Designing an Antibody Fv Against an Arginine-Rich Face of a MerR-Family Regulator

A protein surface crowded with arginines poses a particular problem for a binder. Its positive charges call for acidic partners, yet the same face may also carry aromatic rings, which prefer flat or nonpolar company, and an occasional acid, which wants the opposite charge. The target here was such a surface: a DNA-binding transcriptional regulator of the MerR family from Actinomycetes, possibly only one domain of it. MerR-family proteins typically bind DNA through a helix-turn-helix region near the start of the chain.

Target sequence: MRIGELSARSGASVRSLRYYEEQGLLTAGRDSAGRRRYPESAVARVALIRRGFAASLSSRVIADLLPLLEAACVPRSRALLDAERQRLEAQIAAMTQARTRLDEVIALVTDPTRKCDA

The binder was an antibody Fv, with a heavy chain variable domain (HC) and a light chain variable domain (LC). Residues are numbered sequentially along each chain.

Starting binder: VH: QVQLQESGPGLVKPSETLSLTCAVSGHSIFGFAFWGWIRQPPGRGLEWIGSIFDDDNTKTNPSLKSRATISVDTSKNQFSLKLNSVTAADTAVYYCARYSLDDDEDAYWGQGTLVTVSS VL: DIQLTQSPSFLSASVGDRVTIICRASQGIDESLAWYQQKPGKAPKLLIYAASKLASGVPSRFSGSGSGTEFTLTISSLQPEDFATYYCQQDDSSPWTFGQGTKVEIK

Backbone model:
């Protein structure tokens, strides 16, 4: 299929599909006119790539993950995803802590005993 | 509305490192976009410096011979450019830009900041 | 690297003229071409994306066509505000590259 059809069927923009190709996540054949051609399986592969990015996985992690899923290598796939979940949990904890500290600053500046100069 | 604002020194000495930061407002830097740098020497055309999608996925123009580093600070909602070993040829207006990954319609650009490389 | 070559580099025209600018790519880039307008002291403004699609808020006198290696920007009736420099840009593959620009001046 042409790149425009893959875009329509997968929901990924054409810019996304070219980015995936550049990152080695997606491979296009070329027809005699030099235009990109994709197998039917590309729709499912793009769907997996999009789910990976929606889960905040890097392109590198997705590149490591896709061959493991294709080989049905559940232990390695699980280990990779568990490491990424731990990273995401650490980020959530840090952001939650920052929000808590900001709430403390807000409480200080809304103290009714404080007055603005001017 | 996504807004981008470049900041950094307007004057850099030869052989030093040019450092610029782009502050992003109206959208999280976390997400589906390329965050890029483009430059334009005075009176000349546009040159793509590079883009970052995430911390592990930076692309830079080979013409800069690996002198360019692009990084993201998600906690400050900012991304940055460092260009090492600058010469007078690196004098340009520097733009930061966002290119949507999910929409082929383009990009928000900053206003640009002139960086002069001179003794 | 994909080189983009614009023709002409300079264009002198009158208000109301039909203006055509050509961008040629050194290899096939499908429809991965954008056109930008730049006025002095300003950032480039997107006019056309995906070779032929008009960006939001851009007047309909601007149109784009082409695929593969040859692309055209057309201004059907030049207006006073259209005197600017125009750039094509490809996002088919890294490094993303720009044409050298076409300066459109008043006659």
């Amino acid at each position: 299929m042409r790149i425009g059809e893959l875009s329509a069927r997968s929901g990924a923009s054409v810019r996304s599909l070219r980015y995936y190709e550049e990152q080695g996540l997606l491979t296009a054949g070329r027809d005699s006119a030099g235009r990109r051609r994709y197998p039917e399986s590309a729709v499912a592969r793009v769907a997996l790539i999009r789910r990976g990015f929606a889960a905040s996985l890097s392109s590198r992690v997705i590149a490591d993950l896709l061959p493991l899923l294709e080989a049905a290598c559940v232990p390695r796939s699980r280990a990779l995803l568990d490491a990424e979940r731990q990273r995401l949990e650490a980020q959530i904890a840090a952001m939650t802590q920052a929000r808590t500290r900001l709430d403390e600053v807000i409480a200080l500046v809304t103290d009714p005993t404080r007055k603005c100069d001017a | 509305q996504v807004q981008l604002q470049e900041s950094g020194p307007g004057l850099v000495k030869p052989s030093e490192t040019l450092s610029l930061t782009c502050a992003v407002s109206g959208h999280s830097i976390f997400g589906f976009a390329f965050w890029g740098w483009i430059r334009q020497p005075p009176g000349r055309g546009l040159e793509w410096i590079g883009s970052i999608f995430d911390d592990d996925n930076t692309k830079t123009n080979p013409s800069l011979k690996s002198r360019a580093t692009i990084s993201v600070d998600t906690s400050k909602n900012q991304f940055s450019l460092k260009l090492n070993s600058v010469t007078a040829a690196d004098t340009a207006v520097y733009y930061c830009a966002r290119y949507s990954l999910d929409d082929d319609e383009d990009a928000y650009w900053g206003q640009g900041t002139l960086v002069t490389v001179s003794s | 690297d994909i080189q983009l070559t614009q023709s002409p580099s300079f264009l002198s025209a009158s208000v109301g003229d039909r203006v055509t600018i050509i961008c040629r790519a050194s290899q096939g880039i499908d429809e991965s071409l954008a056109w930008y307008q730049q006025k002095p002291g300003k950032a480039p403004k997107l006019l056309i994306y995906a070779a032929s699609k008009l960006a939001s808020g851009v007047p309909s006198r601007f149109s784009g066509s082409g695929s593969g290696t040859e692309f055209t920007l057309t201004i059907s009736s030049l207006q006073p505000e259209d005197f600017a420099t125009y750039y094509c840009q490809q996002d088919d593959s890294s490094p993303w590259t720009f044409g050298q620009g076409t300066k459109v001046e008043i006659k």

On the target, the site combined Arg15, Arg18 and Arg36 with the rings of Tyr19 and Phe53 and the acid Glu22. In each round, one or two changes were made to the template, the best design so far. Every structure and every verdict on binding below was computed, not measured in a laboratory.

In round 1, should HC F32H be adopted, the target was predicted to be held more tightly. Position 32 lies in the first heavy chain loop. Phe32 had rested against target Phe53 and Ala54, whereas His32 made only slight contact with Phe53. Nearby, HC Leu101 shifted its packing from target Ser16 to Arg15. Histidine is smaller and more polar than phenylalanine but still aromatic; even so, the contacts do not explain the gain. The change was kept, and His32 entered the template.

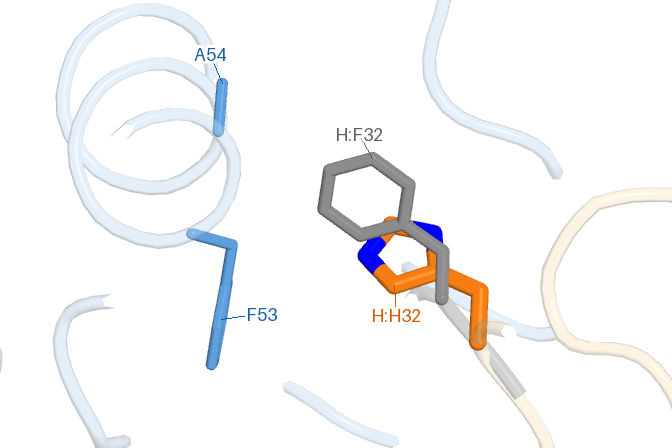
HC F32H with target residues Phe53 and Ala54; the old side chain is gray, the new one orange and the target's residues blue. Throughout, dashed lines are the polar contacts of just the one model drawn; the discussion ignores those that don't recur across predictions.

In round 2, carrying HC F53Y, the binder was predicted to be unchanged in binding relative to the template. This residue sits in the second heavy chain loop, where Phe53 lay against target Tyr19 and Phe53. Tyr53 kept the contact with Tyr19 but not the one with Phe53, while HC Asp104 gained packing on Ser13. Probably the aromatic ring was what mattered, and both residues supply one. The template kept Phe53.

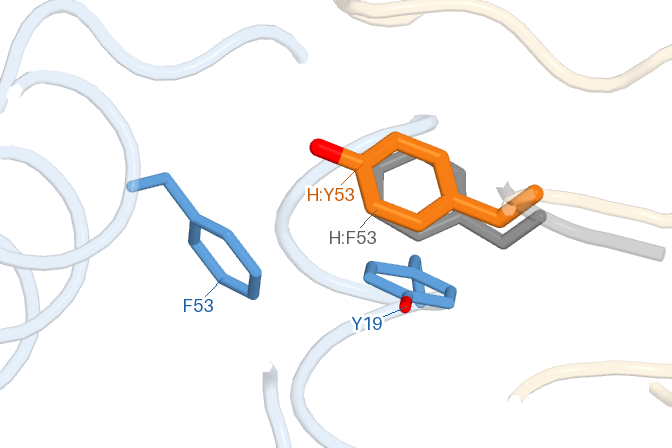
HC F53Y beside target residues Tyr19 and Phe53.

In round 3, predicted binding of the target after HC S100Y deteriorated greatly. Ser100, in the third heavy chain loop, had used its backbone to hydrogen-bond to target Arg15. Tyr100 could not be placed reliably in the model, so its contacts cannot be read. A likely reason is size, since tyrosine is far bulkier than serine. The template was unchanged.

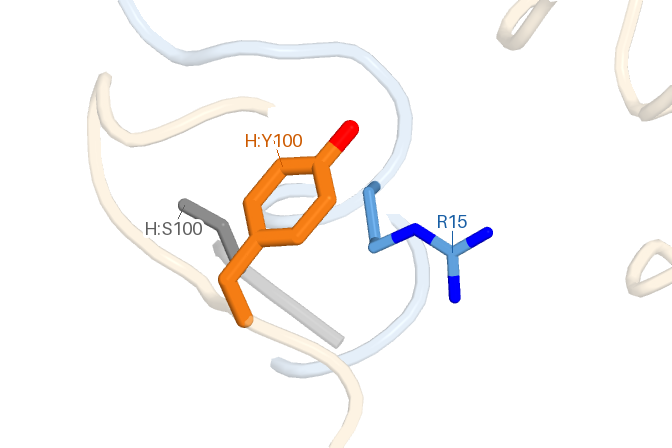
HC S100Y beside target residue Arg15.

Round 4 paired HC S100N with LC S94G. With both, the binder was expected to bind less tightly. Asn100 preserved the backbone hydrogen bond to target Arg15. In the third light chain loop, Ser94 had hydrogen-bonded to target Glu22; Gly94, having no side chain to offer, made no lasting contact. HC Leu101 gained packing on Ser16, while HC Phe53 lost its contact with target Phe53. The lost bond to Glu22 may have contributed, but the pair was not separated, so neither change can be blamed alone. Both were dropped.

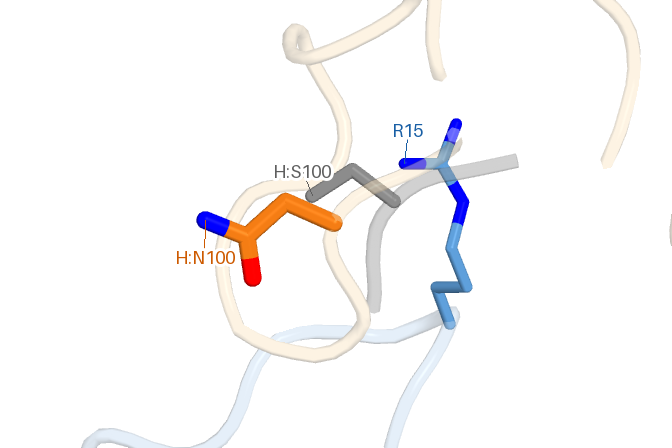
HC S100N, one of the round's two changes, beside target residue Arg15.

In round 5, once LC D30F was made, the binder was predicted to grip the target much more loosely than the template did. Asp30, in the first light chain loop, had formed a salt bridge with target Arg36 and a side-chain hydrogen bond to that residue's backbone. Phe30 had no dependable position in the model. Phenylalanine carries no charge to pair with arginine, which probably accounts for much of the loss. Asp30 stayed.

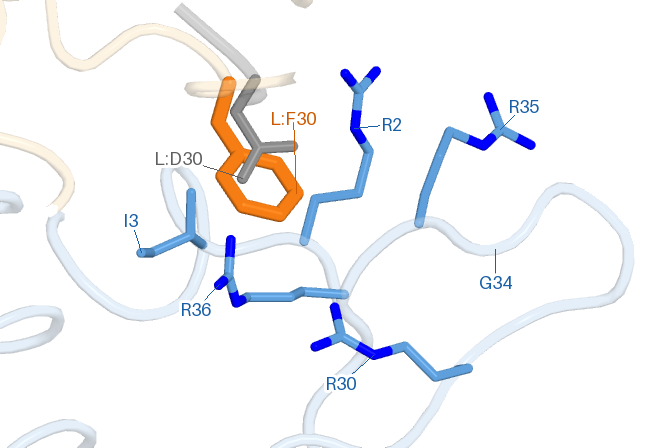
LC D30F among target residues Arg2, Ile3, Arg30, Gly34, Arg35 and Arg36.

For round 6, consider HC L101M, which was predicted to leave binding alone. Leu101 sits in the third heavy chain loop. Its backbone hydrogen bonds to target Ser13 and Ser16 survived in Met101, and the side chain still lay against Tyr19, though it exchanged Arg15 for Ser16. HC Asp104 gained packing on Ser13, and HC Asp106 lost a backbone hydrogen bond to Arg15. Both side chains are nonpolar and similar in size, a plausible reason for the tie. Leu101 remained.

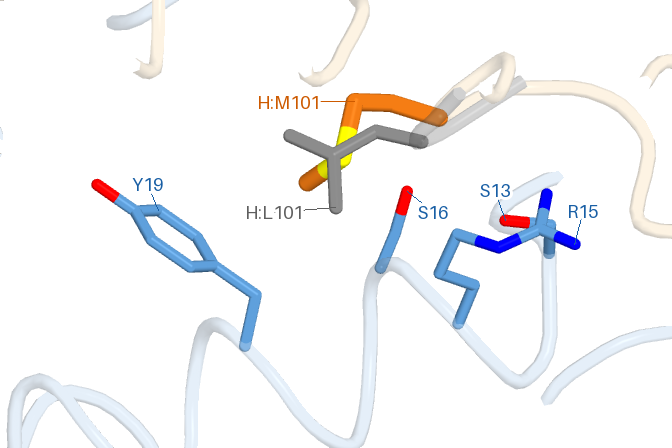
HC L101M beside target residues Ser13, Arg15, Ser16 and Tyr19.

Round 7 joined HC F53R to HC S100I. Should both be adopted, the target was predicted to be held much more weakly. Phe53 had lain against target Tyr19 and Phe53, and Ser100 had held Arg15 through its backbone. Neither Arg53 nor Ile100 could be positioned with any confidence. Arg53 brings a positive charge to an already positive face, which may have hurt, but the two effects cannot be told apart. The template kept its original residues.

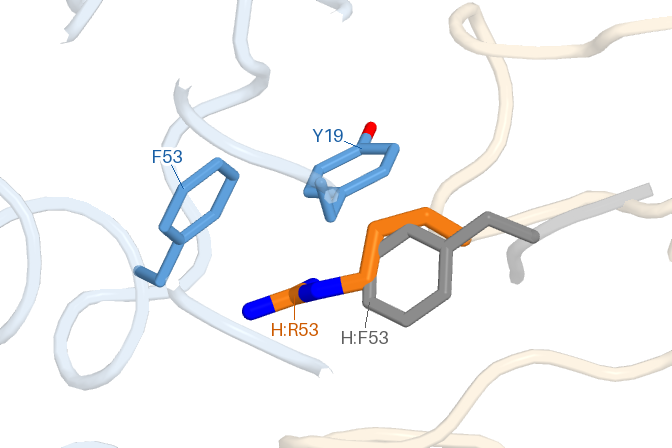
HC F53R, one of the round's two changes, beside target residues Tyr19 and Phe53.

In round 8, carrying HC H32T, the binder was predicted to be impaired in binding relative to the template. His32 had made slight contact with target Phe53; Thr32 made none that lasted. HC Leu101 moved its packing back from Arg15 to Ser16. Threonine has no aromatic ring to set beside phenylalanine, which may be part of the reason. His32 was retained.

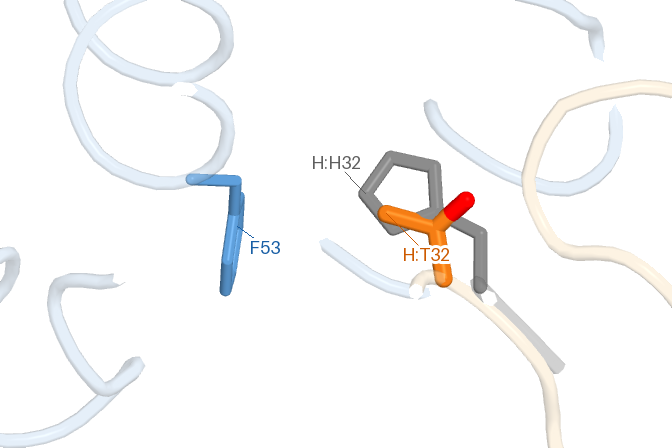
HC H32T beside target residue Phe53.

In round 9, predicted binding of the target after LC D91E improved. Position 91 is in the third light chain loop. Asp91 had formed salt bridges with target Arg15 and Arg18; Glu91 kept only the one with Arg15. Elsewhere, LC Asp30 gained packing on Ile3, and HC Phe53 lost its contact with target Phe53. The negative charge was preserved, which suits arginine, but the contacts do not show why the longer acid did better. Glu91 joined the template.

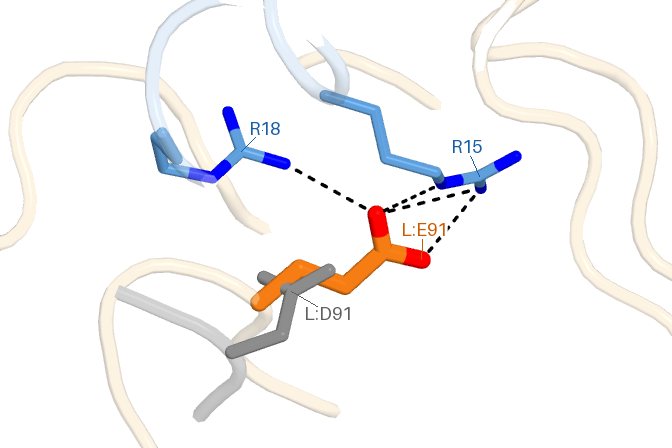
LC D91E beside target residues Arg15 and Arg18.

Round 10 combined HC Y99Q with LC E31W. With both, the binder was expected to bind much less tightly. Tyr99, in the third heavy chain loop, had packed against target Arg15, and Glu31, in the first light chain loop, had formed a salt bridge with Arg2. Neither Gln99 nor Trp31 had a trustworthy placement. The swap removed an aromatic ring at one position and a negative charge at the other; either loss could matter, and the round does not say which did. Both changes were discarded.

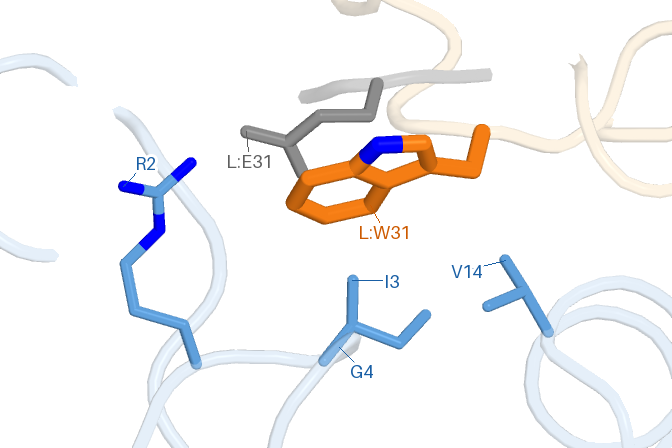
LC E31W, one of the round's two changes, among target residues Arg2, Ile3, Gly4 and Val14.

In round 11, once HC D104W was made, the binder was predicted to grip the target about as tightly as the template did. Asp104, in the third heavy chain loop, had used its side chain to hydrogen-bond to the backbone of target Val14 and Arg15, had packed on Val14, and had added a backbone hydrogen bond to Arg15. Trp104 made no lasting contact. Neighboring HC Glu105 instead packed on Ser13 and hydrogen-bonded through its side chain to the backbone of Val14 and Arg15. Backbone hydrogen bonds from HC Leu101 to Ser13 and from HC Asp103 to Arg15 were lost, as was LC Ser94's bond to Glu22. Perhaps the neighboring acid compensated. Asp104 stayed.

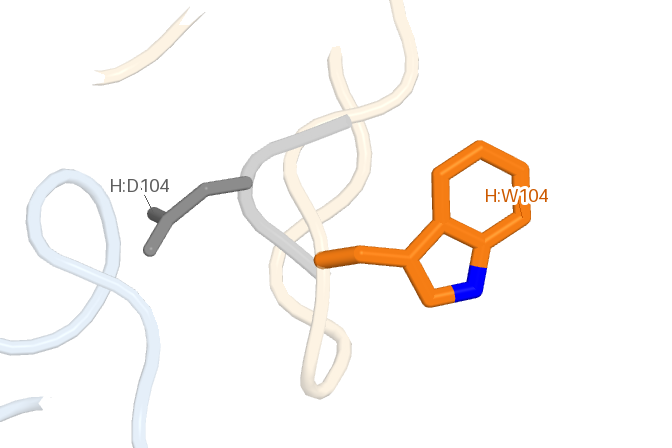
HC D104W, with the old binder laid onto the new pose; no target residue lies close enough to be drawn.

For round 12, consider HC H32E, which was predicted to worsen binding. Like His32, Glu32 made only slight contact with target Phe53. HC Asp104 lost its side-chain hydrogen bond to the backbone of Val14 and its packing there, and LC Glu31 lost its salt bridge with Arg2. A charged, nonaromatic side chain is probably a poor companion for Phe53. His32 remained.

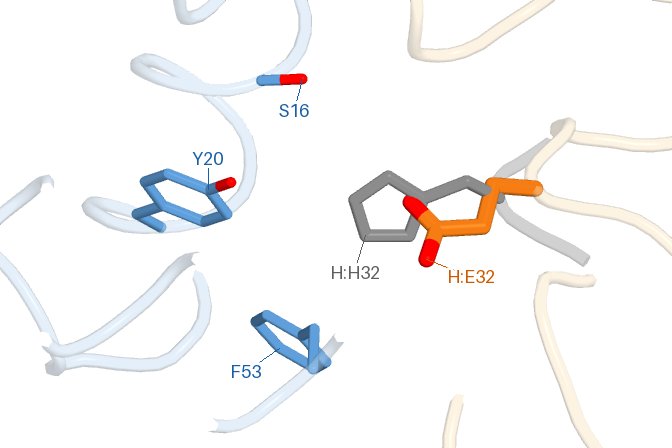
HC H32E beside target residues Ser16, Tyr20 and Phe53.

In round 13, should LC S32Y be adopted, the target was predicted to be held more weakly. Ser32, in the first light chain loop, had only grazed target Val14 and Arg18, whereas Tyr32 packed against both and against Ile3. HC Lys59 also gained packing on Glu22. Yet LC Asp30 lost its salt bridge with Arg2, its packing on Ile3 and its side-chain hydrogen bond to the backbone of Arg36. The larger residue may have gained contact at its neighbor's expense. Ser32 was kept.

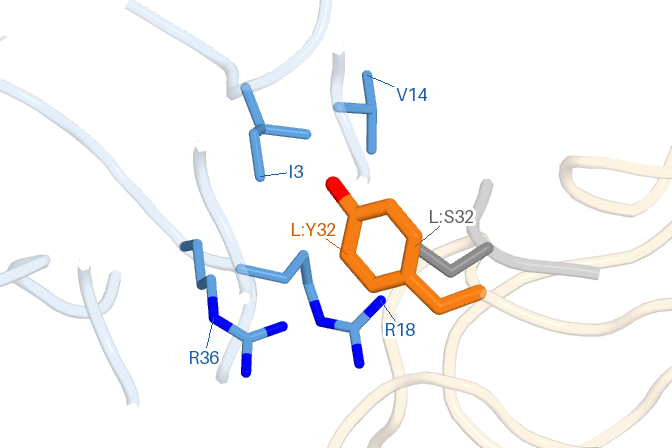
LC S32Y among target residues Ile3, Val14, Arg18 and Arg36.

Round 14 brought together HC E105D and LC S94R. Carrying both, the binder was predicted to be improved in binding relative to the template. In the third heavy chain loop, Glu105 had made no lasting contact. Asp105 hydrogen-bonded to target Ser13, packed on Arg15, and bonded to Arg15 through its own backbone and, from its side chain, to that residue's backbone. In the light chain, Ser94's hydrogen bond to Glu22 gave way to a salt bridge from Arg94, a match of opposite charges. HC His32 now packed on Phe53, and HC Asp102 gained backbone hydrogen bonds to Ser13, while HC Asp103 lost its bond to Arg15 and HC Asp104 its contacts with Val14. The new contacts fit the gain, but credit cannot be divided between the two changes. Both entered the template.

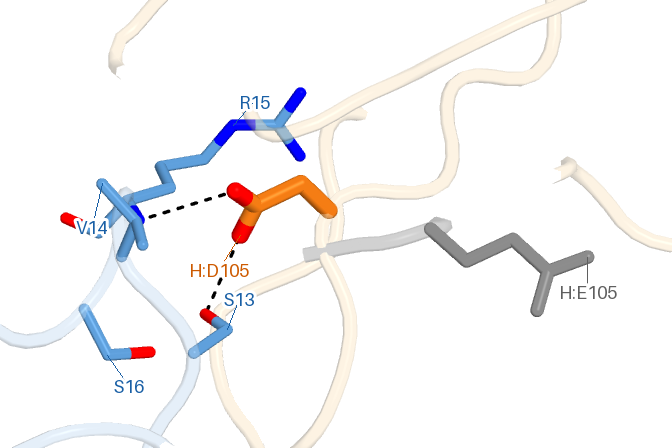
HC E105D, one of the round's two changes, with the old binder laid onto the new pose, beside target residues Ser13, Val14, Arg15 and Ser16.

In round 15, predicted binding of the target after LC S32N deteriorated. Ser32 had grazed Val14 and Arg18; Asn32 packed on Arg18 alone. HC Asp103 regained a backbone hydrogen bond to Arg15, and HC Asp104 gained packing on Ser13 and a side-chain hydrogen bond to the backbone of Val14. HC Asp102, however, lost its backbone hydrogen bonds to Ser13 and Ser16, which may underlie the result. Ser32 stayed.

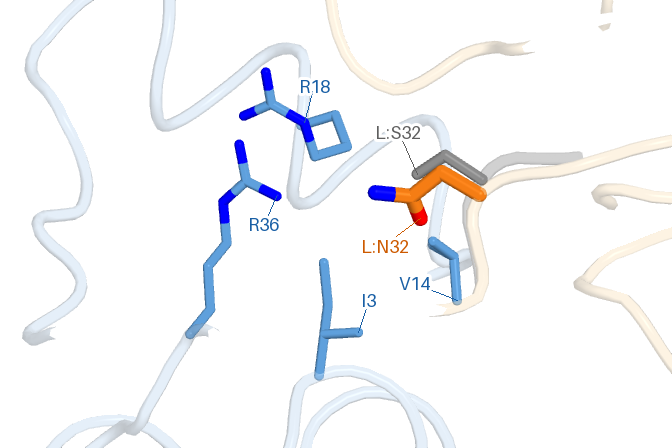
LC S32N among target residues Ile3, Val14, Arg18 and Arg36.

The best design was therefore the one from round 14, carrying HC F32H, LC D91E, HC E105D and LC S94R. It was predicted to bind far more tightly than the starting binder, though its modelled interface earned only moderate confidence.

Final binder: VH: QVQLQESGPGLVKPSETLSLTCAVSGHSIFGHAFWGWIRQPPGRGLEWIGSIFDDDNTKTNPSLKSRATISVDTSKNQFSLKLNSVTAADTAVYYCARYSLDDDDDAYWGQGTLVTVSS VL: DIQLTQSPSFLSASVGDRVTIICRASQGIDESLAWYQQKPGKAPKLLIYAASKLASGVPSRFSGSGSGTEFTLTISSLQPEDFATYYCQQEDSRPWTFGQGTKVEIK

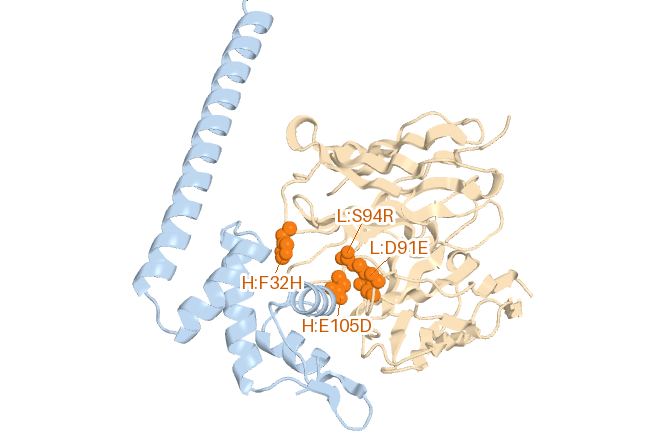
The whole final complex, with the target pale blue, the binder pale orange and the side chains that differ from the start shown as orange spheres.

What does this target want from a binder? Above all, the predictions favor acids facing its arginines. LC 30 should stay aspartate, which pairs with Arg36, and LC 91 should be acidic, with glutamate favored over aspartate. LC Asp92 and LC Glu31 also form salt bridges in the final model, with Arg18 and Arg36 and with Arg2 respectively, but Asp92 was never varied and Glu31 only alongside another change. At LC 94, facing Glu22, arginine looks promising and glycine doubtful, though both were tried only in pairs.

In the heavy chain, position 53 favors an aromatic ring beside Tyr19, with phenylalanine and tyrosine equally acceptable; arginine there is suspect, though untested alone. Position 101 wants a nonpolar side chain, and leucine and methionine serve alike. Position 100 works mainly through its backbone, and a small serine is the safe choice, since tyrosine was strongly disfavored. Position 32 favors histidine over phenylalanine, threonine or glutamate, for reasons the contacts leave unclear. Aspartate at 105 came with a gain shared with LC 94, while position 104 tolerated even tryptophan.

The things to avoid are uncharged replacements for the acid at LC 30, bulk at HC 100, and the assumption that more contact means better binding. At LC 32, tyrosine touched more of the target than serine did, yet serine was predicted to be better than either tyrosine or asparagine.